# Designing a minibinder against a HeH/LEM domain-containing protein

The target was a HeH/LEM domain-containing protein, possibly represented here by a single domain. The starting binder was a helical miniprotein of 88 residues.

Target sequence: MRTFKWSNEDETFQVDDSTGGGKDTCSDLLRNGAVEIKASKKESPTMSWKINDIREYLADNDVDYDRGDSKKELLARL

Starting binder: SLFLRRLAESLRSTLGGVESEVSPEMRRLREEAINELANATSPAEAAKIAQKYAREFRKKFGQPKSEAGQRLQNAIYLAVAKAKKAAQ

Structure prediction before any mutation:
């Protein structure tokens, strides 16, 4: 499910991109000036991230973790 | 105009072969949208019409699970985008 909005407006809508027709629609929307809204960060966390940024990513994705987890342990929960 | 006629035709061609797979209400909404778009006098008017039907579709049918329903919803969203771009 991808989320878009009209240029210069706040109204959003969703397109189911699980089908080829849905994927084609998403490409055509972008070609015609619709703006995609990303709900999460584009890249996955790595060991190069600061530990609090990894914790925030896990929280944003509803993944539980322990306060005492190392970076390695946090990344293993993904 | 040629643009507006093509826009209305994009909605008419969307369901080819699978028109019977959507409800009578969806078919009626599609026909109404085609007719209003065919009578639009500018890309800006067409954008308002297409957006009205996008909202009405979502109000009445939500997010359709069937491929035919999704094709129609997606065609309406594309019509909005194309009309807004042409109105610039």
């Amino acid at each position: 499910m991808r989320t878009f909005k009209w240029s210069n407006e706040d109204e959003t809508f969703q397109v189911d991109d699980s089908t080829g027709g849905g994927k084609d629609t998403c490409s055509d929307l972008l070609r015609n000036g619709a703006v995609e809204i990303k709900a999460s960060k584009k890249e996955s966390p790595t060991m190069s991230w600061k530990i609090n940024d990894i914790r925030e990513y896990l929280a944003d994705n509803d993944v539980d973790y322990d306060r005492g987890d190392s970076k390695k342990e946090l990344l293993a929960r993904l | 105009s040629l643009f507006l006629r093509r826009l209305a035709e994009s909605l008419r061609s969307t369901l080819g072969g699978v028109e019977s797979e959507v409800s009578p209400e969806m078919r009626r909404l599609r026909e109404e949208a085609i007719n209003e778009l065919a009578n639009a006098t500018s890309p800006a008017e067409a954008a308002k019409i297409a957006q009205k039907y996008a909202r009405e579709f979502r109000k009445k049918f939500g997010q359709p699970k069937s491929e035919a329903g999704q094709r129609l919803q997606n065609a309406i969203y594309l019509a909005v985008a194309k009309a807004k771009k042409a109105a610039q």

The site on the target spanned loops (including M1, W6, E9, E11 and D16), a strand (F13 to V15) and a helical surface (including T25, D28, L29, R31 and N32). The binder faced it with helices 3 and 4.

All structures and binding effects described here were computed, not measured. Each mutant carried one substitution in the binder and was compared with the reference, meaning the best design up to that point.

## 1. K85L

K85, on binder helix 4, hydrogen-bonded to the backbone of target R31 and packed against N32. With leucine there, predicted affinity fell sharply. The mutant had no reliable pose to inspect, but branched, nonpolar bulk may have suited this polar spot poorly.

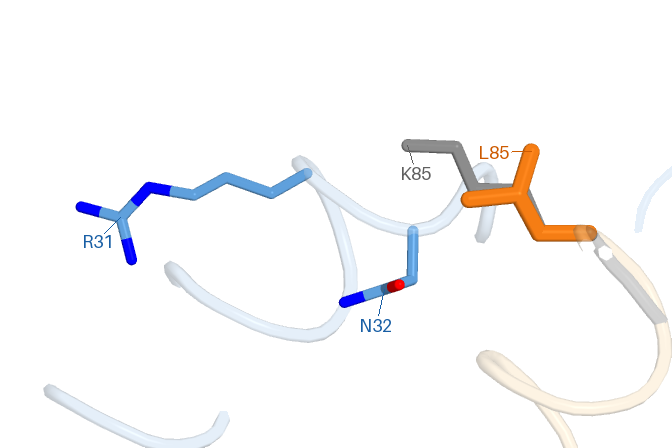
K85L laid onto the earlier design's pose near R31 and N32, with the old side chain gray, the new one orange and target residues blue. Only one of the repeated predictions is pictured each time, with dashes for its possible hydrogen bonds; only those that persist from model to model count as bonds in the text.

## 2. L78I

L78, also on helix 4, rested against target T25, D28 and L29. Isoleucine was predicted to impair binding severely. It kept only the D28 contact, and although binder A81 reached N32, hydrogen bonds to the target backbone at T12 and R31 disappeared. Branching closer to the backbone probably spoiled the fit against the target helix.

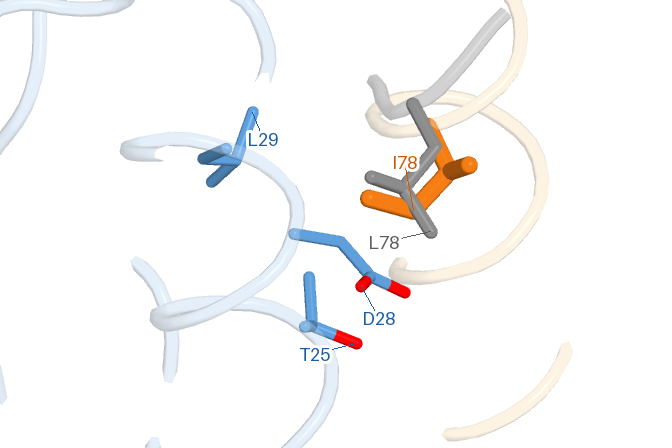
L78I beside target T25, D28 and L29.

## 3. V80T

V80, on helix 4, touched target W6. Threonine was predicted to improve binding, and this mutant became the reference. T80 still touched W6, so the contacts did not explain the gain. Threonine has nearly the shape of valine, and its hydroxyl may have suited a partly exposed position.

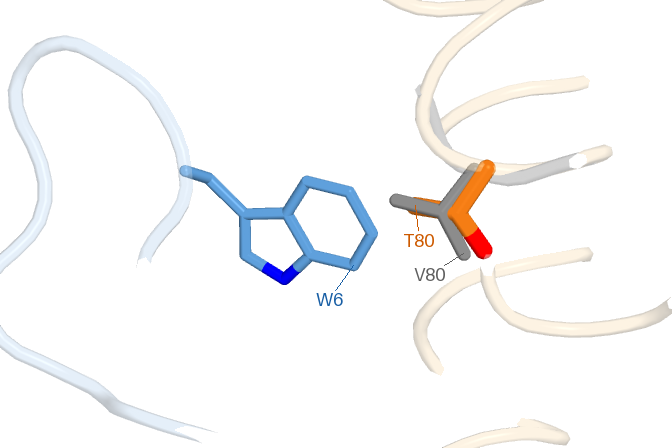
V80T beside target W6.

## 4. L78A

In the new reference, L78 lay against target D28 and L29. Shortening it to alanine caused a large fall in predicted affinity and left no dependable pose. Together with the isoleucine result, this suggested that both the reach and the shape of leucine mattered.

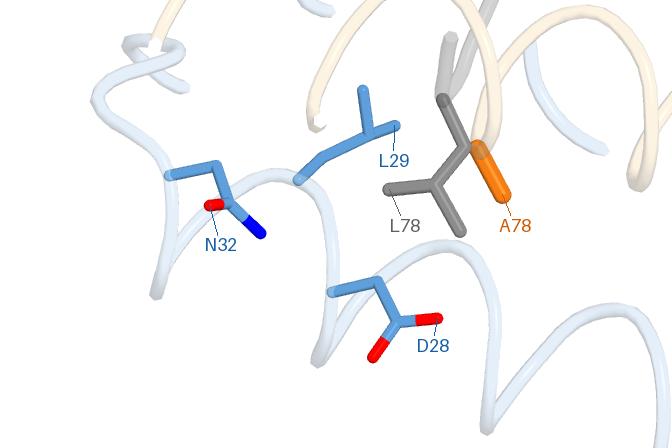
L78A near target D28, L29 and N32.

## 5. K84W

K84, on helix 4, packed against target W6 and formed a salt bridge with E9. Predicted affinity fell with tryptophan. The new ring touched W6 and N8, and binder Q51 also met W6, but the salt bridge was gone. The added packing apparently could not replace the charge pair.

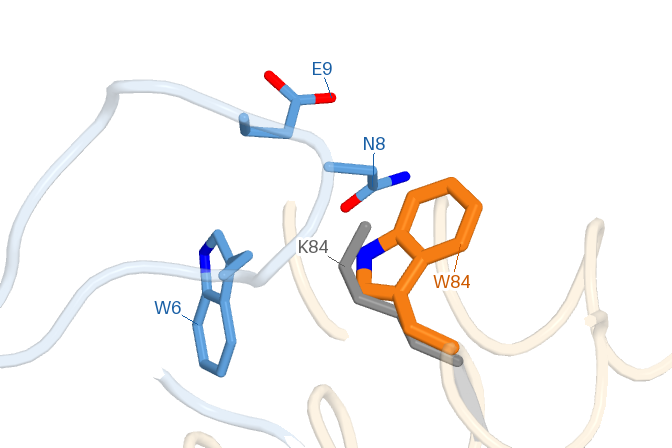
K84W with target W6, N8 and E9.

## 6. Q51L

Q51, on helix 3, hydrogen-bonded to target E9. Leucine raised predicted affinity and was carried forward alongside T80. L51 packed against W6 and E9, and binder A54 gained contact with W6 while A81 lost it. Farther off, binder Q70 switched its hydrogen bond from D16 to T19. Nonpolar cover for the tryptophan was probably worth more than an exposed hydrogen bond.

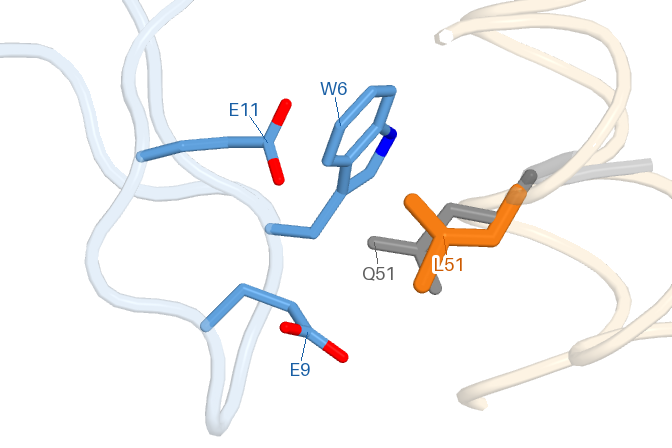
Q51L with target W6, E9 and E11.

## 7. R30Y

R30, on helix 2, had no lasting contact with the target. Tyrosine was predicted to improve binding, so Y30 joined L51 and T80 in the reference. It made no steady contact either, but binder Q70 returned from T19 to D16, and binder E67 and R71 left G20. The effect was presumably indirect, perhaps through the binder's own fold.

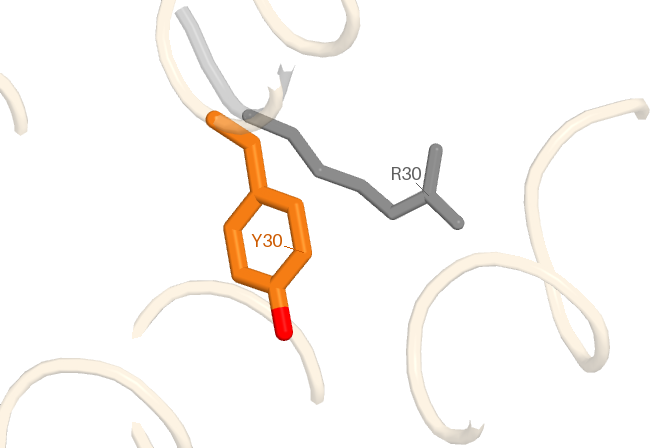
R30Y, with no target residue close enough to be drawn.

## 8. Q63E

Q63, in the loop before helix 4, packed against target M1. With glutamate, predicted affinity dropped steeply. E63 left M1 and only grazed Q14, while binder Q70 lost hold of D16. Since glutamate and glutamine are nearly the same size, the likely problem was negative charge near the target's acidic D16.

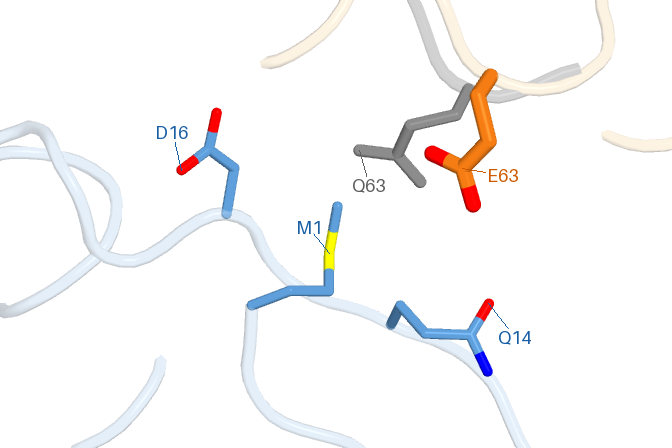
Q63E near target M1, Q14 and D16.

## 9. L51Y

L51 sat against target W6 and E9. Tyrosine was predicted to impair binding greatly, and no convincing complex emerged. A space that had accepted glutamine and leucine may have been too tight for a rigid ring.

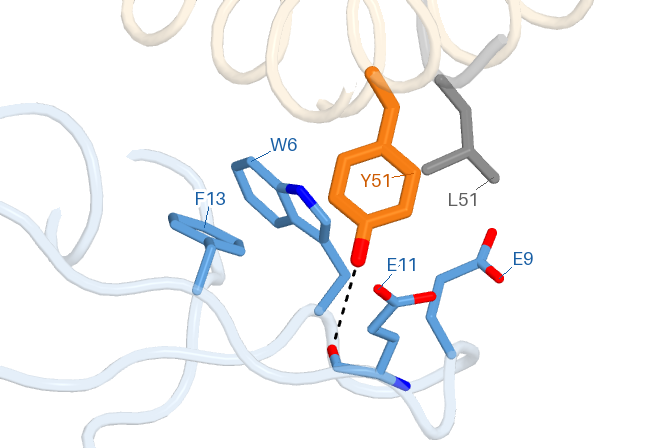
L51Y near target W6, E9, E11 and F13.

## 10. K82G

K82, on helix 4, leaned on target N32. Predicted affinity fell heavily with glycine, and the binder's placement became uncertain. Glycine removes the side chain and also tends to destabilize helices, so either effect could have contributed.

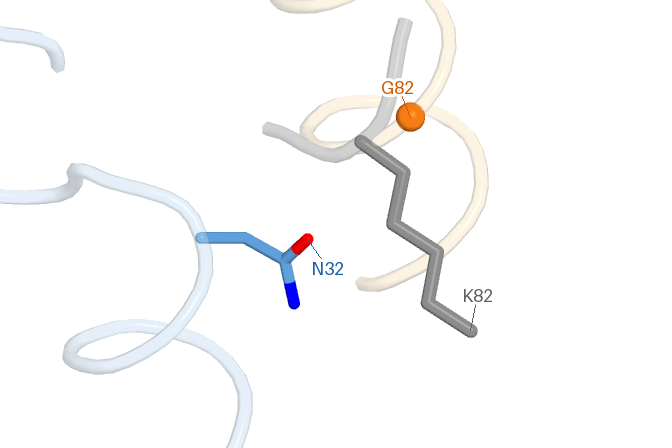
K82G near target N32.

## 11. Q63H

Loop residue Q63, the contact for target M1, was next replaced by histidine. Predicted affinity was essentially unchanged, and the reference stayed. H63 still packed against M1, suggesting that another largely neutral side chain of similar reach could serve. Binder Q70 again lost D16, so that loss alone probably did not explain the glutamate result.

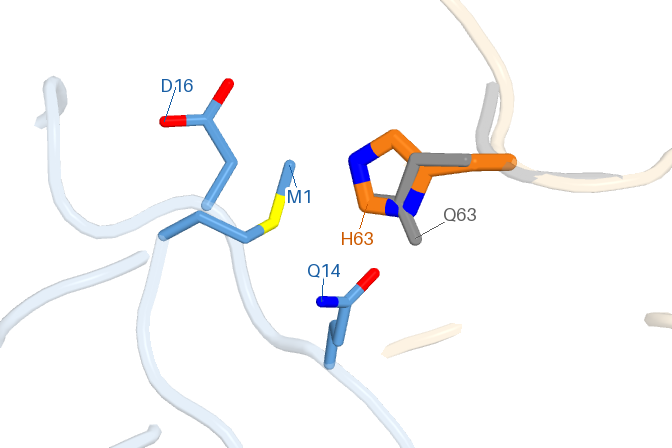
Q63H near target M1, Q14 and D16.

## 12. Y77W

Y77, on helix 4, packed against target W6 and F13 and made a backbone hydrogen bond with W6. Tryptophan brought a large loss of predicted affinity. W77 retained only F13, and binder L51 and A54 both lost W6, although A81 regained it. The larger ring seemed to disrupt the whole cluster around the target's tryptophan.

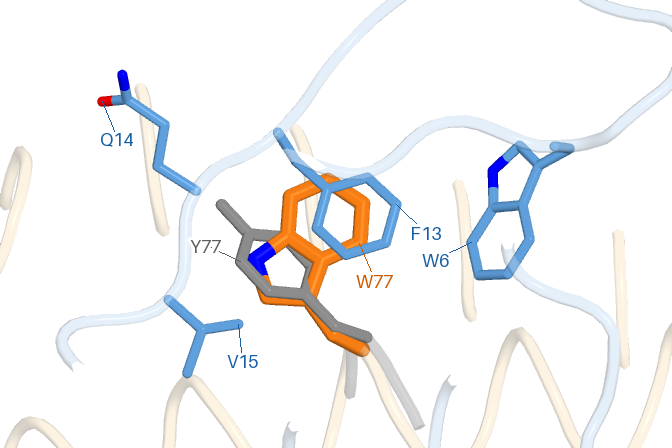
Y77W with target W6, F13, Q14 and V15.

## 13. A54S

The methyl group of A54, on helix 3, touched target W6. Serine was predicted to impair binding. S54 scarcely reached W6, and binder contacts from L51 to E9, R58 to T12 and Q70 to D16 were lost. A hydroxyl was probably a poor match for this snug, nonpolar spot.

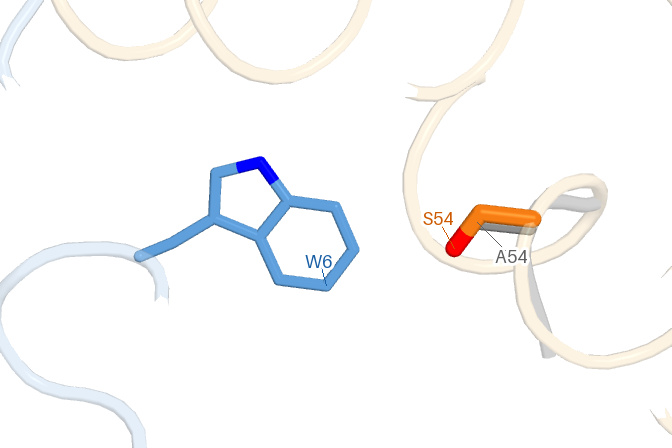
A54S beside target W6.

## 14. Q63S

Q63, which lay against target M1, was shortened to serine. Predicted affinity fell. S63 held no steady target contact, binder Q70 moved from D16 to T19, and binder E67 and R71 settled against G20. Serine was probably too short: among the residues tried here, only those that reached M1 maintained predicted binding.

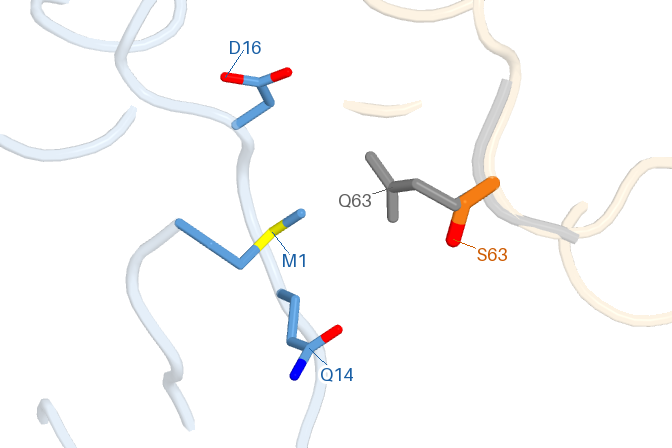
Q63S near target M1, Q14 and D16.

## 15. K85A

K85 still contacted target N32 and hydrogen-bonded to the R31 backbone. Alanine left predicted affinity about level, and lysine was retained. A85 only brushed N32, so the hydrogen bond appeared dispensable. The earlier penalty for leucine therefore more likely came from what it added than from what it removed.

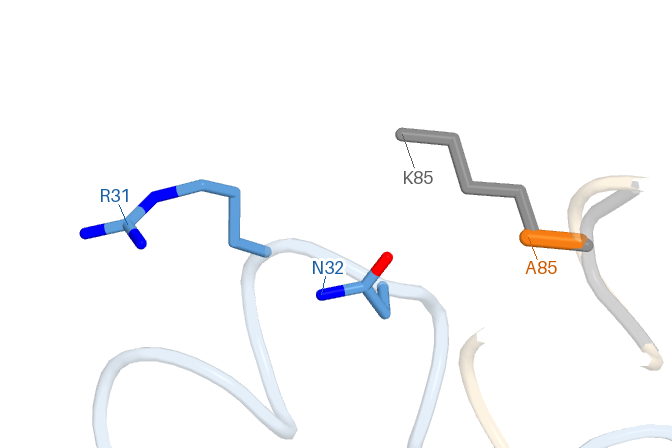
K85A near target R31 and N32.

## 16. A81M

A81, on helix 4, lay just within reach of target W6, L29 and N32. Methionine was predicted to impair binding severely and gave no trustworthy pose. The light contacts of alanine may have marked a close approach between the proteins, with no room for a long side chain.

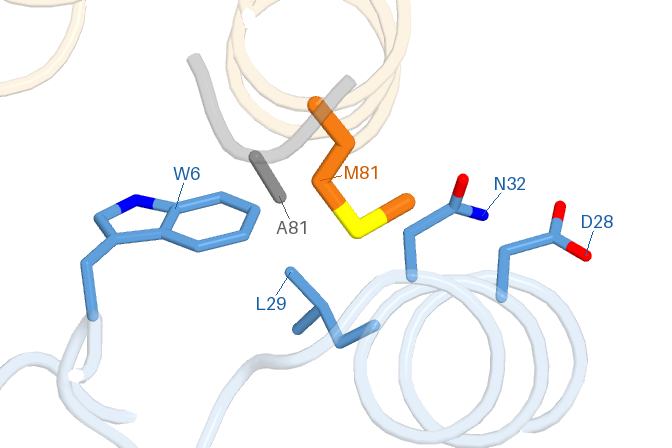
A81M among target W6, D28, L29 and N32.

## 17. A54I

A54, packed against target W6, was enlarged to isoleucine. Predicted affinity fell a long way. I54 still touched W6, but packing was lost between binder L51 and E9, R55 and E11, and Q63 and M1. The extra bulk may have wedged helix 3 away. With serine also disfavored, this position seemed to need a residue both small and nonpolar.

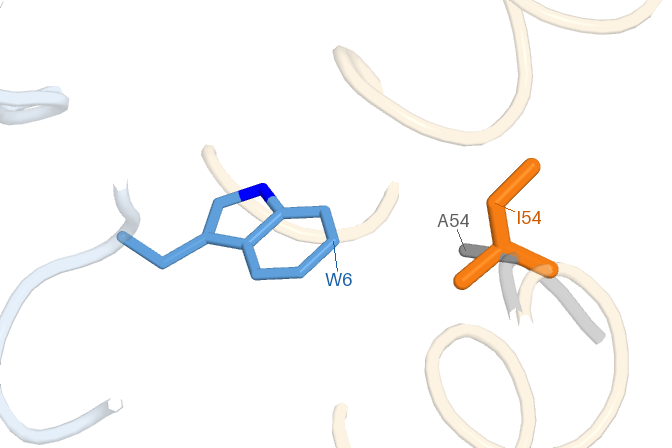
A54I beside target W6.

## 18. K82R

K82 rested on target N32. Arginine made no appreciable difference to predicted affinity, and the reference was kept. R82 preserved the contact, suggesting that either long, basic, helix-compatible residue could supply what glycine had lacked.

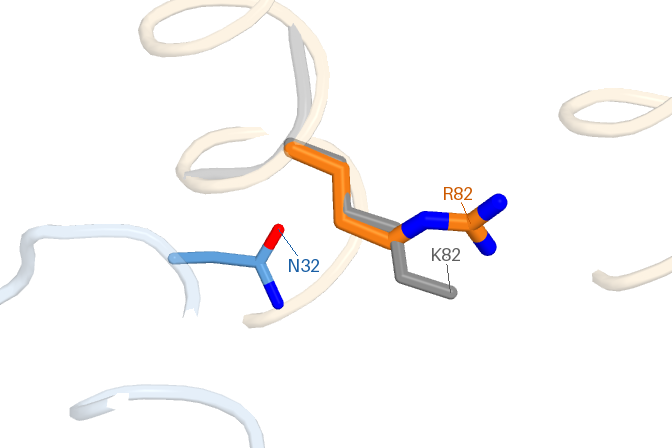
K82R beside target N32.

## 19. K84H

By now, K84 packed against target W6 and E9, hydrogen-bonded to the S7 backbone and formed a salt bridge with E9. Histidine sent predicted affinity sharply down, with no well-defined pose. It is shorter than lysine and mostly uncharged, so, like tryptophan, it probably could not supply the charge pair with E9.

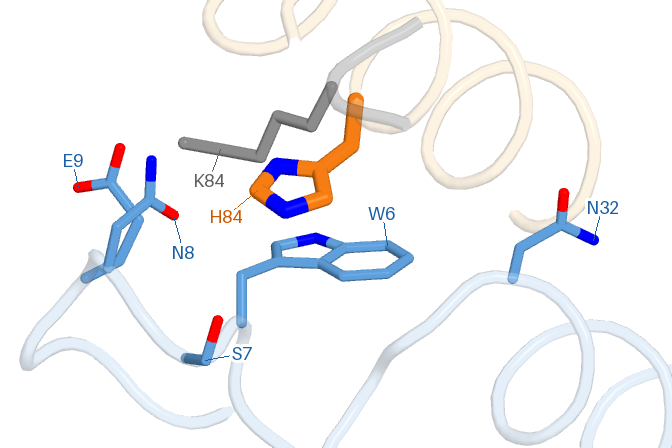
K84H near target W6, S7, N8, E9 and N32.

## The final design

The best design came from mutant 7 and combined V80T, Q51L and R30Y. Its predicted affinity was far higher than that of the starting binder, and its interface was modelled with confidence.

Final binder: SLFLRRLAESLRSTLGGVESEVSPEMRRLYEEAINELANATSPAEAAKIALKYAREFRKKFGQPKSEAGQRLQNAIYLATAKAKKAAQ

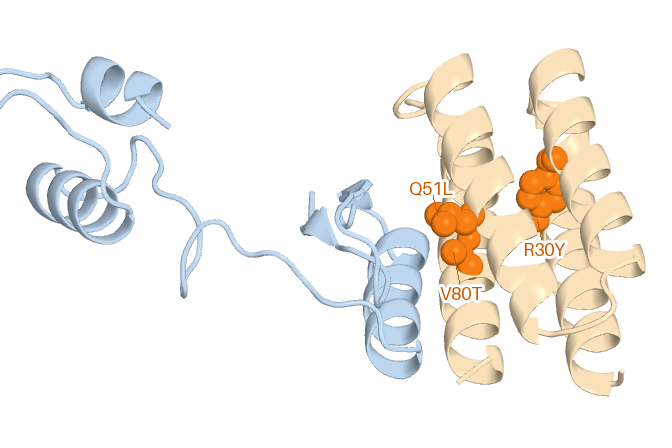
The whole final complex, with the target pale blue, the binder pale orange and the side chains that differ from the start shown as orange spheres.

## What this target wants from a binder

The predictions favored a closely fitted cluster around target W6: leucine at binder position 51, alanine at 54, tyrosine at 77 and threonine at 80. They also favored a small residue at 81 and leucine at 78, against target D28 and L29. Added bulk at 51, 54, 77 or 81 was strongly disfavored.

Positive charge suited the target's acidic loop. Binder K84 paired with E9, and neither ring tried in its place could stand in for it. Binder R55 and R58 also formed salt bridges to this loop, though neither was varied.

At the edges, the predictions allowed glutamine or histidine at 63, lysine or arginine at 82, and lysine or alanine at 85. They argued against glutamate or serine at 63, glycine at 82 and leucine at 85. Away from the interface, they favored tyrosine at 30, for reasons that remained unclear.